The binder covers a largely helical patch on a PIN domain-containing protein from Balneolaceae, where hydrophobic and charged side chains mingle beside loops and a short strand. The structures and binding effects described here may be plausible, but all are computed and none is measured.

The target's sequence: MNKPVIDACVAIKWFLPEEKHEEAGILLSSYNSLIAPDLFFIEFDAIVTKKVRQRLVEQNDADTMVQEIRKLPFEVIPYSMISRLAFDLSSTLPITLYDACYLSVAIEFNQTVTTADMRFYRGIKQTPFAHFVETL

The starting binder, a nanobody: EVQLVESGGGVVQPGGSLRLSCAASGSISSINVLAWYRQAPGKQRELVALITSRESTASADSVKGRFTISRVNAKDTVYLQMNSLRPEDTALYYCYMLWTRGRESYDYWGQGTLVTVSS

This is the structural model for those sequences.
Amino acid sequence: MNKPVIDACVAIKWFLPEEKHEEAGILLSSYNSLIAPDLFFIEFDAIVTKKVRQRLVEQNDADTMVQEIRKLPFEVIPYSMISRLAFDLSSTLPITLYDACYLSVAIEFNQTVTTADMRFYRGIKQTPFAHFVETL
Amino acid sequence: EVQLVESGGGVVQPGGSLRLSCAASGSISSINVLAWYRQAPGKQRELVALITSRESTASADSVKGRFTISRVNAKDTVYLQMNSLRPEDTALYYCYMLWTRGRESYDYWGQGTLVTVSS
């Protein structure tokens, strides 16, 4: 069953009119379920709080975004389930541990990461794991 | 219960080669991660190389260019070809399999095969 691994940058586009927000909307409507490491929620919330500090998002809208993202049909994968693989990938590939968490979910569940983060995408693309990642 | 049995270890001189084999008691075609780890005396177990079901590989910097991991699904076997062996490669080498089904993940370890590199 196909369920894309989602990074926080893609998910932000479901709520805000950023570049490629239409493509992100199509992605969301195309699947019955999504998958992400639990880190995803930390990163999503971090982006939202940053946008509030920058006065790009009102606090009430930020509260709504944080609530609504948690209602989506995510299969949430705890770090403890993927930690060995994530650590080893980060140690052997030129990617951060955070990137390795998303890659590990993709590998362990035979799925693909859909990302809007071009540094993440290019980091994986230059490794033998390029086919586990795609852009929006 | 899946069992992993390593073989191919032994004593070899520096610069020599060995091929380690790991036979699984069941099909490996759907196994998403297969790997070799090693543990030298007094050290922590470390990743040597891994291979995914799509045959993507990664390896430790210390063995890049010298060691090659492969899998032959028809034989339910994973291999480690070790070339240009050095004394620091002396360790107990373990086969590892990560089985993921649904929302559950299980890891399995072999018993280990000893590789000794000495003159």

Residues are numbered sequentially along each chain, without an antibody numbering scheme. Each step alters the binder and is compared with the template, the best design so far.

## Step 1: position 107

Is a variant with D to E at position 107 predicted to out-bind the template? Yes, and it becomes the new template. In CDR3, D107 only grazes the target's R84, whereas E107 forms a salt bridge with it. The extra methylene probably brings the negative charge within reach.

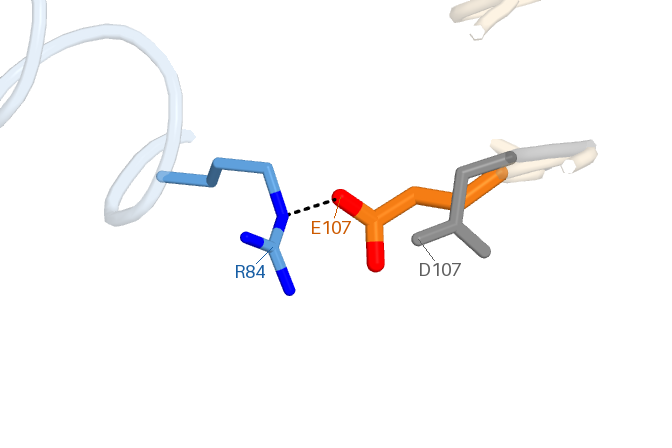
D to E at position 107 beside R84, with the old side chain gray, the new one orange and the target's residues blue. Only one of the repeated predictions is pictured each time, with dashes for its possible hydrogen bonds; the text counts only contacts that most of the models share.

## Step 2: position 103

Is predicted binding worse or better with R to L at position 103? Far worse. This CDR3 arginine rests against the target's E75, while leucine only brushes E75, I77, M81 and F109. The binder's T100 also loses contact with the target's E108. Removing a positive charge near an acidic residue may contribute, at least in this template.

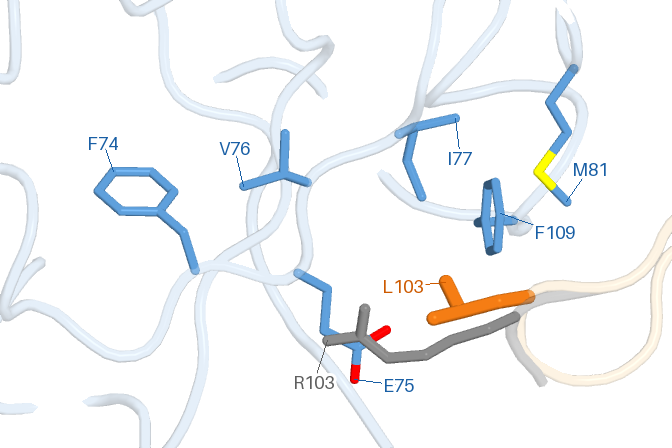
R to L at position 103, with the target's E75, I77, M81 and F109.

## Step 3: position 56

With S to A at position 56, is the binder expected to bind less well? No, about as well, and the template stays. In CDR2, S56 hydrogen-bonds to the target's H131 and P128 backbone and lies against F129. Alanine gives up both bonds but sits against P128 and F129, so the hydroxyl seems dispensable.

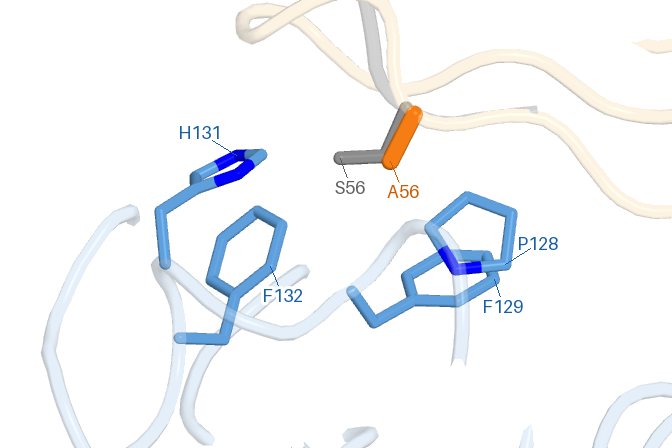
S to A at position 56, with the target's P128, F129 and H131.

## Step 4: position 54

Does R to D at position 54 enhance predicted affinity, leave it alone or harm it? It harms it. R54, in CDR2, hydrogen-bonds to the target's N110 and to the backbone at N110 and H131, while leaning on both residues and F132. Aspartate keeps only the F132 contact, probably because it is short and cannot donate hydrogen bonds to backbone carbonyls.

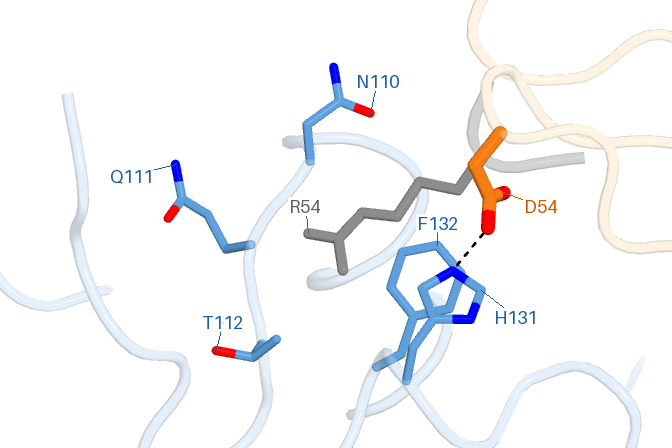
R to D at position 54, with the target's N110, H131 and F132.

## Step 5: positions 54, 103 and 104

Does a variant with R to D at position 54, R to L at position 103 and E to S at position 104 retain less predicted affinity? Yes, much less. D54 hydrogen-bonds to the target's H131 but loses N110. L103 still meets the target's E75, and position 104 skims M81 with either side chain. The first two substitutions each hurt alone, so the serine's effect cannot be read.

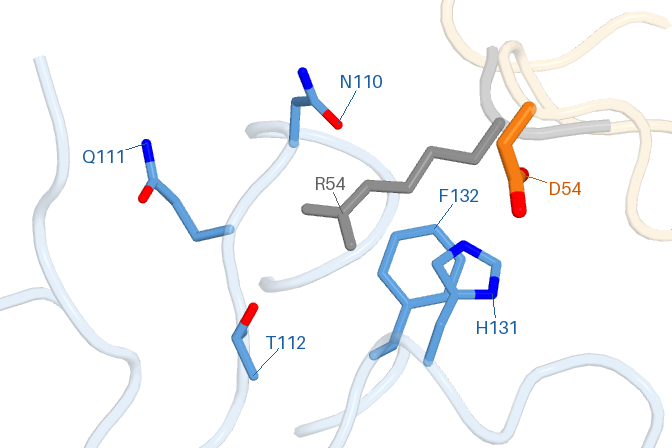
R to D at position 54, with the target's N110, H131 and F132.

## Step 6: positions 56, 98 and 103

Do S to A at position 56, L to K at position 98 and R to L at position 103 strengthen the modelled hold on the target? Yes, and all three enter the template. In CDR3, L98 merely lies against the target's E108. K98 keeps that contact and adds a salt bridge to E108 and a hydrogen bond to the target's M81 backbone. A56 sits against the target's P128 and F129, while L103 leaves E75 and grazes V76, I77 and M81.

Alone, the alanine is neutral and the leucine harmful, which suggests that lysine drives the gain. It is never tested by itself, however, so the credit belongs to the combination.

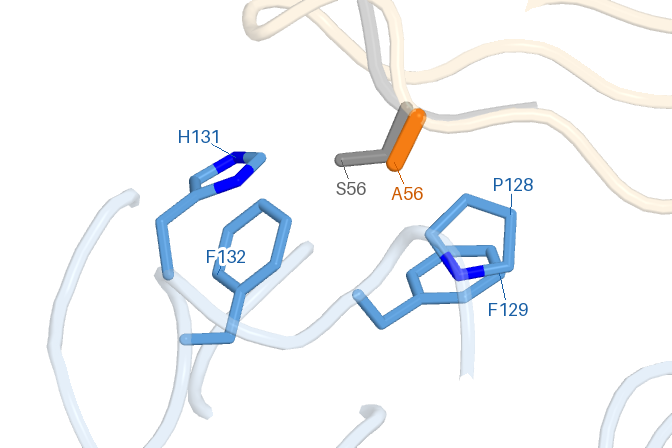
S to A at position 56, with the target's P128, F129 and H131.

## Step 7: position 56

Can a variant with A to M at position 56 beat the template in predicted binding? No, it falls far short. Methionine trades the target's P128 for H131 and F132 while keeping F129. Since serine and alanine both suit this spot, the longer side chain probably crowds it.

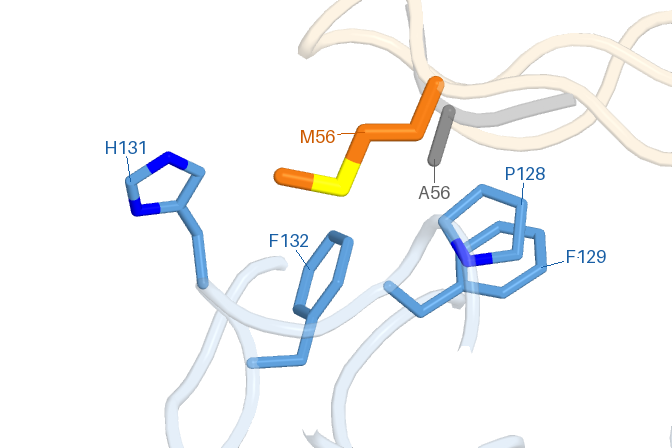
A to M at position 56, with the target's P128, F129, H131 and F132.

## Step 8: positions 32, 52 and 56

Is computed binding worse or better with N to G at position 32, T to Q at position 52 and A to P at position 56? Far worse, and the binder cannot be placed reliably. In the template, CDR1's N32 hydrogen-bonds to the target's E108 backbone, CDR2's T52 nestles against the target's I107, F129 and F132, and A56 meets P128 and F129. Glycine removes a bonding side chain, glutamine adds bulk and proline constrains the loop, so any could be responsible.

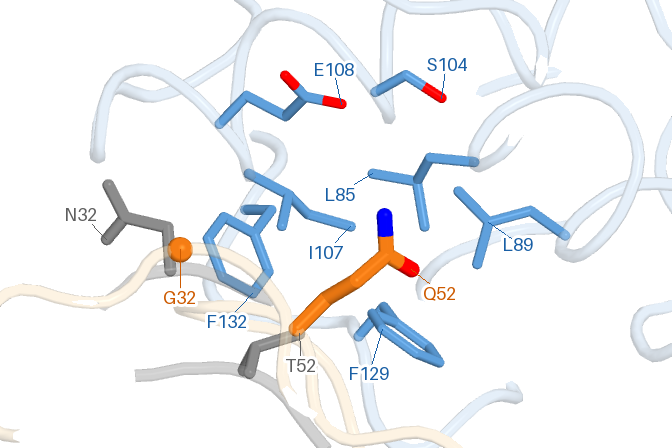
T to Q at position 52 and N to G at position 32, laid onto the earlier pose near the target's I107, E108, F129 and F132.

## Step 9: positions 54, 104 and 105

With R to D at position 54, E to V at position 104 and S to A at position 105, is the binder predicted to bind less well? Yes, far less well. D54 bonds to the target's H131 but gives up N110 and F132. In CDR3, position 104 still only skims the target's M81, and A105 loosens serine's contact with it. Losing R54 probably contributes, as it does alone.

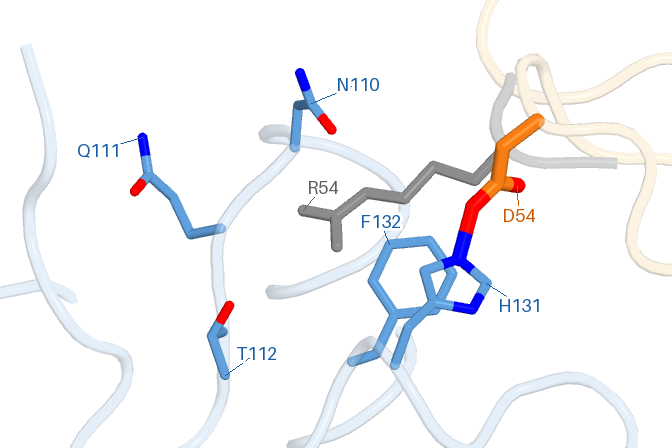
R to D at position 54, with the target's N110, H131 and F132.

## Step 10: positions 52, 103 and 105

Are T to A at position 52, L to F at position 103 and S to T at position 105 expected to help, hurt or do nothing? They hurt badly, leaving no trustworthy model of the complex. Alanine strips the hydroxyl and a methyl from a residue facing the target's I107, F129 and F132, while the other two add bulk near M81. Their effects cannot be separated.

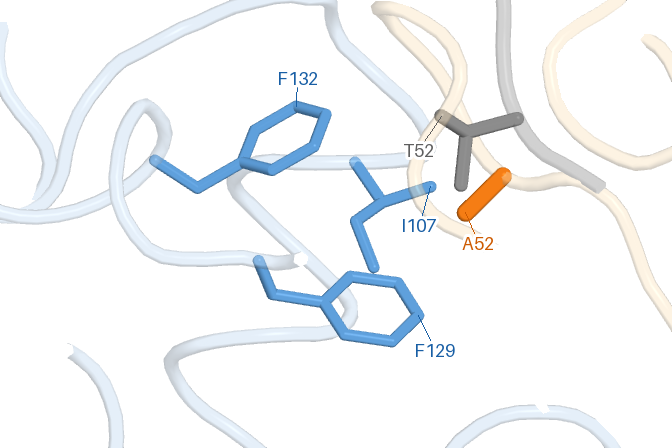
T to A at position 52, laid onto the earlier pose near the target's I107, F129 and F132.

## Step 11: position 54

Does the variant with R to L at position 54 keep less predicted affinity? Yes, much less, and its position on the target becomes uncertain. Leucine might cover the target's F132, but it cannot replace arginine's hydrogen bonds to N110 and the H131 backbone. With aspartate also losing, this site appears to need a long hydrogen-bond donor.

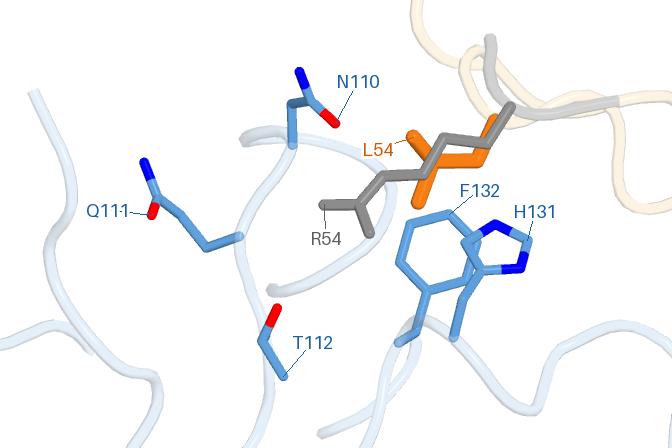
R to L at position 54, laid onto the earlier pose near the target's N110, H131 and F132.

## Step 12: position 52

Does T to S at position 52 strengthen predicted binding? Yes, and the serine joins the template. T52 touches the target's I107, F129 and F132, while S52 touches only F132. Nearby, however, the binder's L50 gains the target's L85 and L89, and the binder's A58 gains L93. Dropping one methyl may let CDR2 settle closer onto these leucines.

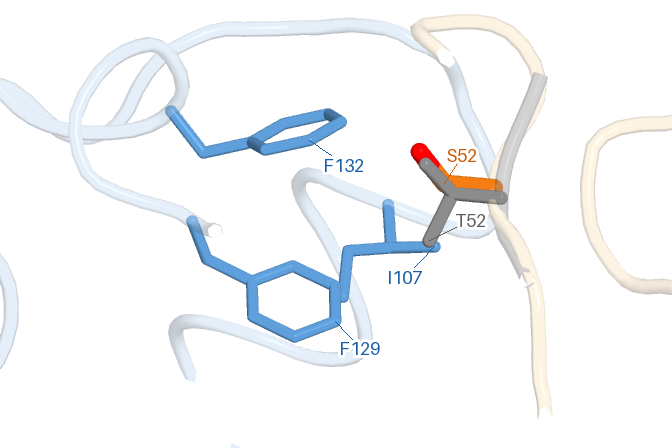
T to S at position 52, with the target's I107, F129 and F132.

## Step 13: positions 59, 98 and 103

Is a variant with S to Y at position 59, K to R at position 98 and L to Y at position 103 predicted to out-bind the template? No, it falls well behind. CDR2's position 59 grazes the target's T92 either way, and Y103 settles against E75 and I77. R98 keeps the salt bridge to the target's E108 but loses the M81 backbone bond. Elsewhere, the binder's V33 replaces L50 against the target's L85, and the binder's T100 bonds to E108. Arginine may fit less precisely than lysine, but this step does not isolate it.

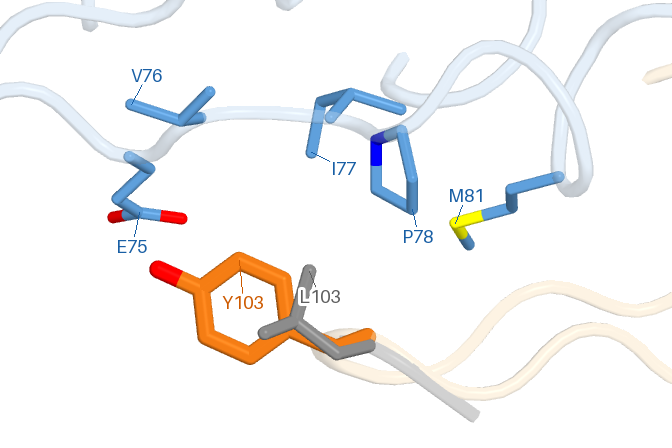
L to Y at position 103, with the target's E75, I77 and M81.

## Step 14: positions 32, 96 and 103

Is modelled binding worse or better with N to D at position 32, Y to M at position 96 and L to N at position 103? Much worse, with no dependable placement. D32 would put a negative charge beside the target's E108, and M96 removes the CDR3 ring lying against the target's R84. N103 replaces a residue in only slight contact. The first two are plausible causes, though neither is tested alone.

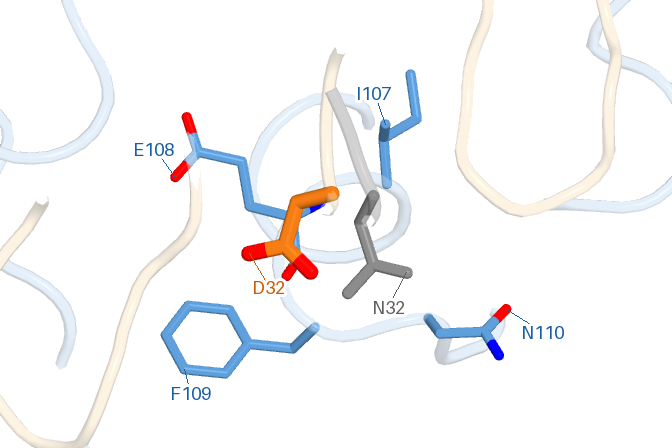
N to D at position 32, laid onto the earlier pose near the target's E108 and F109.

## Step 15: position 96

With Y to D at position 96, is the binder expected to bind less well? Yes, less well. Aspartate replaces tyrosine's packing against the target's R84 with a salt bridge. The binder's Y37 also bonds to R84 and its A56 regains the target's P128, while the binder's V33 replaces L50 against L85. With the binder's E107 already paired to R84 in the template, a broad ring may be worth more than a second charge.

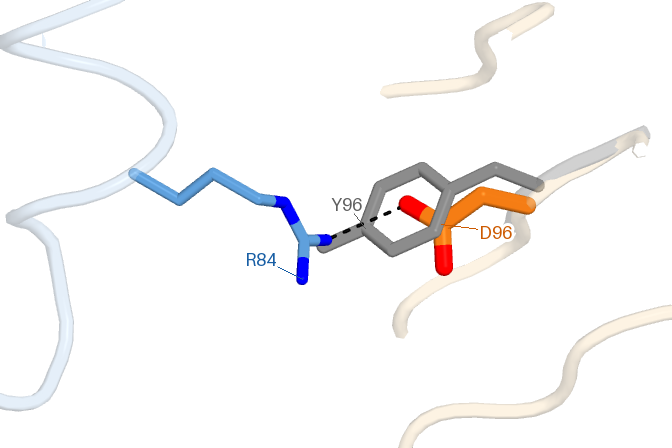
Y to D at position 96, with the target's R84.

## Step 16: position 33

Is the predicted effect of V to R at position 33 helpful, neutral or harmful? Strongly harmful, and the model finds no reliable binding position. V33, in CDR1, lies against the target's E108. An opposite charge might seem suitable, but arginine is probably too large here, and the binder's K98 already pairs with that glutamate.

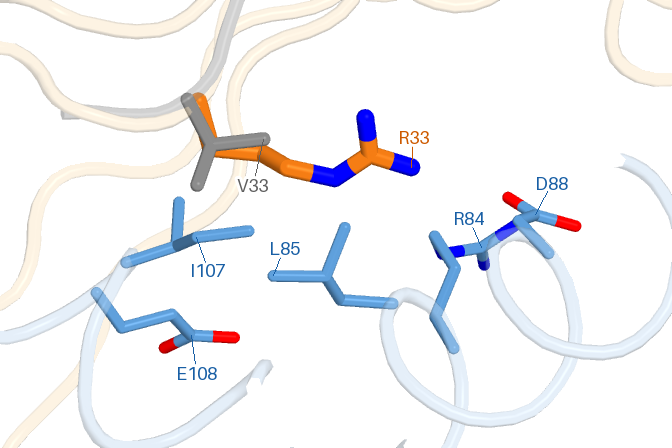
V to R at position 33, laid onto the earlier pose near the target's R84, L85 and E108.

## Step 17: positions 59, 100 and 103

Does a variant with S to T at position 59, T to F at position 100 and L to E at position 103 retain less computed affinity? Yes, it retains less. In CDR3, F100 keeps threonine's contacts with the target's M81 and F109 and adds E108. E103 grazes only M81, and T59 still skims the target's T92. The binder's A58 loses the target's L93, and its K64 loses a bond to the T92 backbone, so the bulkier ring may shift the binder, though any of the three could be involved.

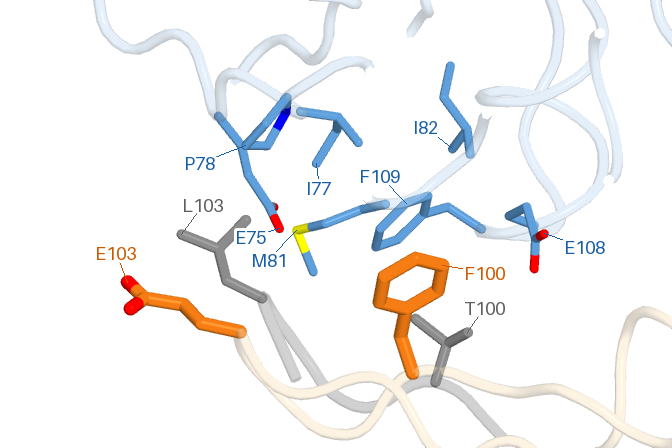
T to F at position 100 and L to E at position 103, with the target's E75, M81, E108 and F109.

## Step 18: position 96

Does Y to G at position 96 tighten the predicted hold on the target? No, it weakens it greatly. Glycine makes no lasting contact where tyrosine covers the target's R84, and a new contact between the binder's V33 and the target's L85 does not compensate. As with aspartate, losing the ring appears costly.

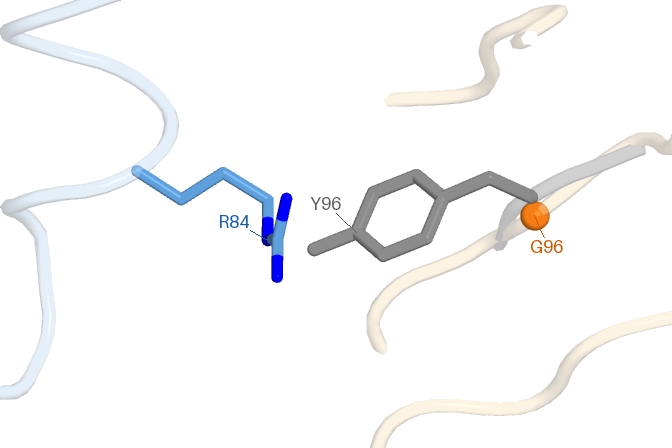
Y to G at position 96, with the target's R84.

## What the predictions favor

The best design is the template from step 12, with a confidently modelled interface and far better predicted binding than the start. It carries T to S at position 52, S to A at position 56, L to K at position 98, R to L at position 103 and D to E at position 107.

Its sequence: EVQLVESGGGVVQPGGSLRLSCAASGSISSINVLAWYRQAPGKQRELVALISSREATASADSVKGRFTISRVNAKDTVYLQMNSLRPEDTALYYCYMKWTRGLESYEYWGQGTLVTVSS

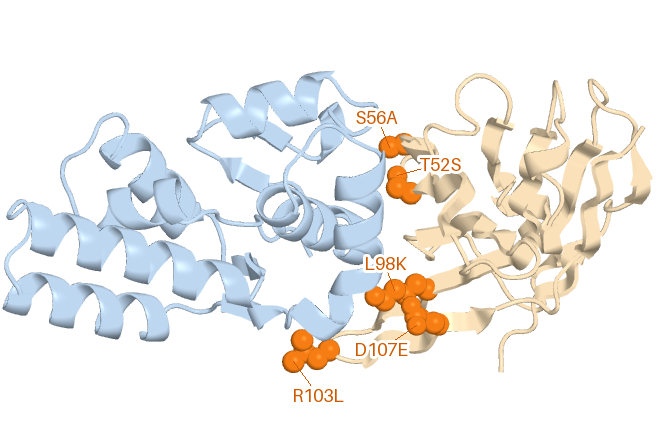
The final complex, with the target pale blue, the binder pale orange and side chains that differ from the start as orange spheres.

Around the target's R84, the predictions favor an acid long enough to reach it, E107, together with the ring of Y96. At the target's E108 and M81 they favor K98, although its benefit is seen only in combination. The target's N110 and H131 call for the long hydrogen-bond donor R54. Near the target's F129 and F132, small residues at binder positions 52 and 56 do best, with the binder's L50 and A58 resting on the neighboring leucines. The binder's N32, Y37 and K64 supply further hydrogen bonds but are never varied alone, and L103 shows no benefit of its own.

The predictions argue against adding bulk at binder positions 33 and 56, replacing R54 with a short acid or a hydrophobic residue, and giving up the ring at position 96, even for a new salt bridge.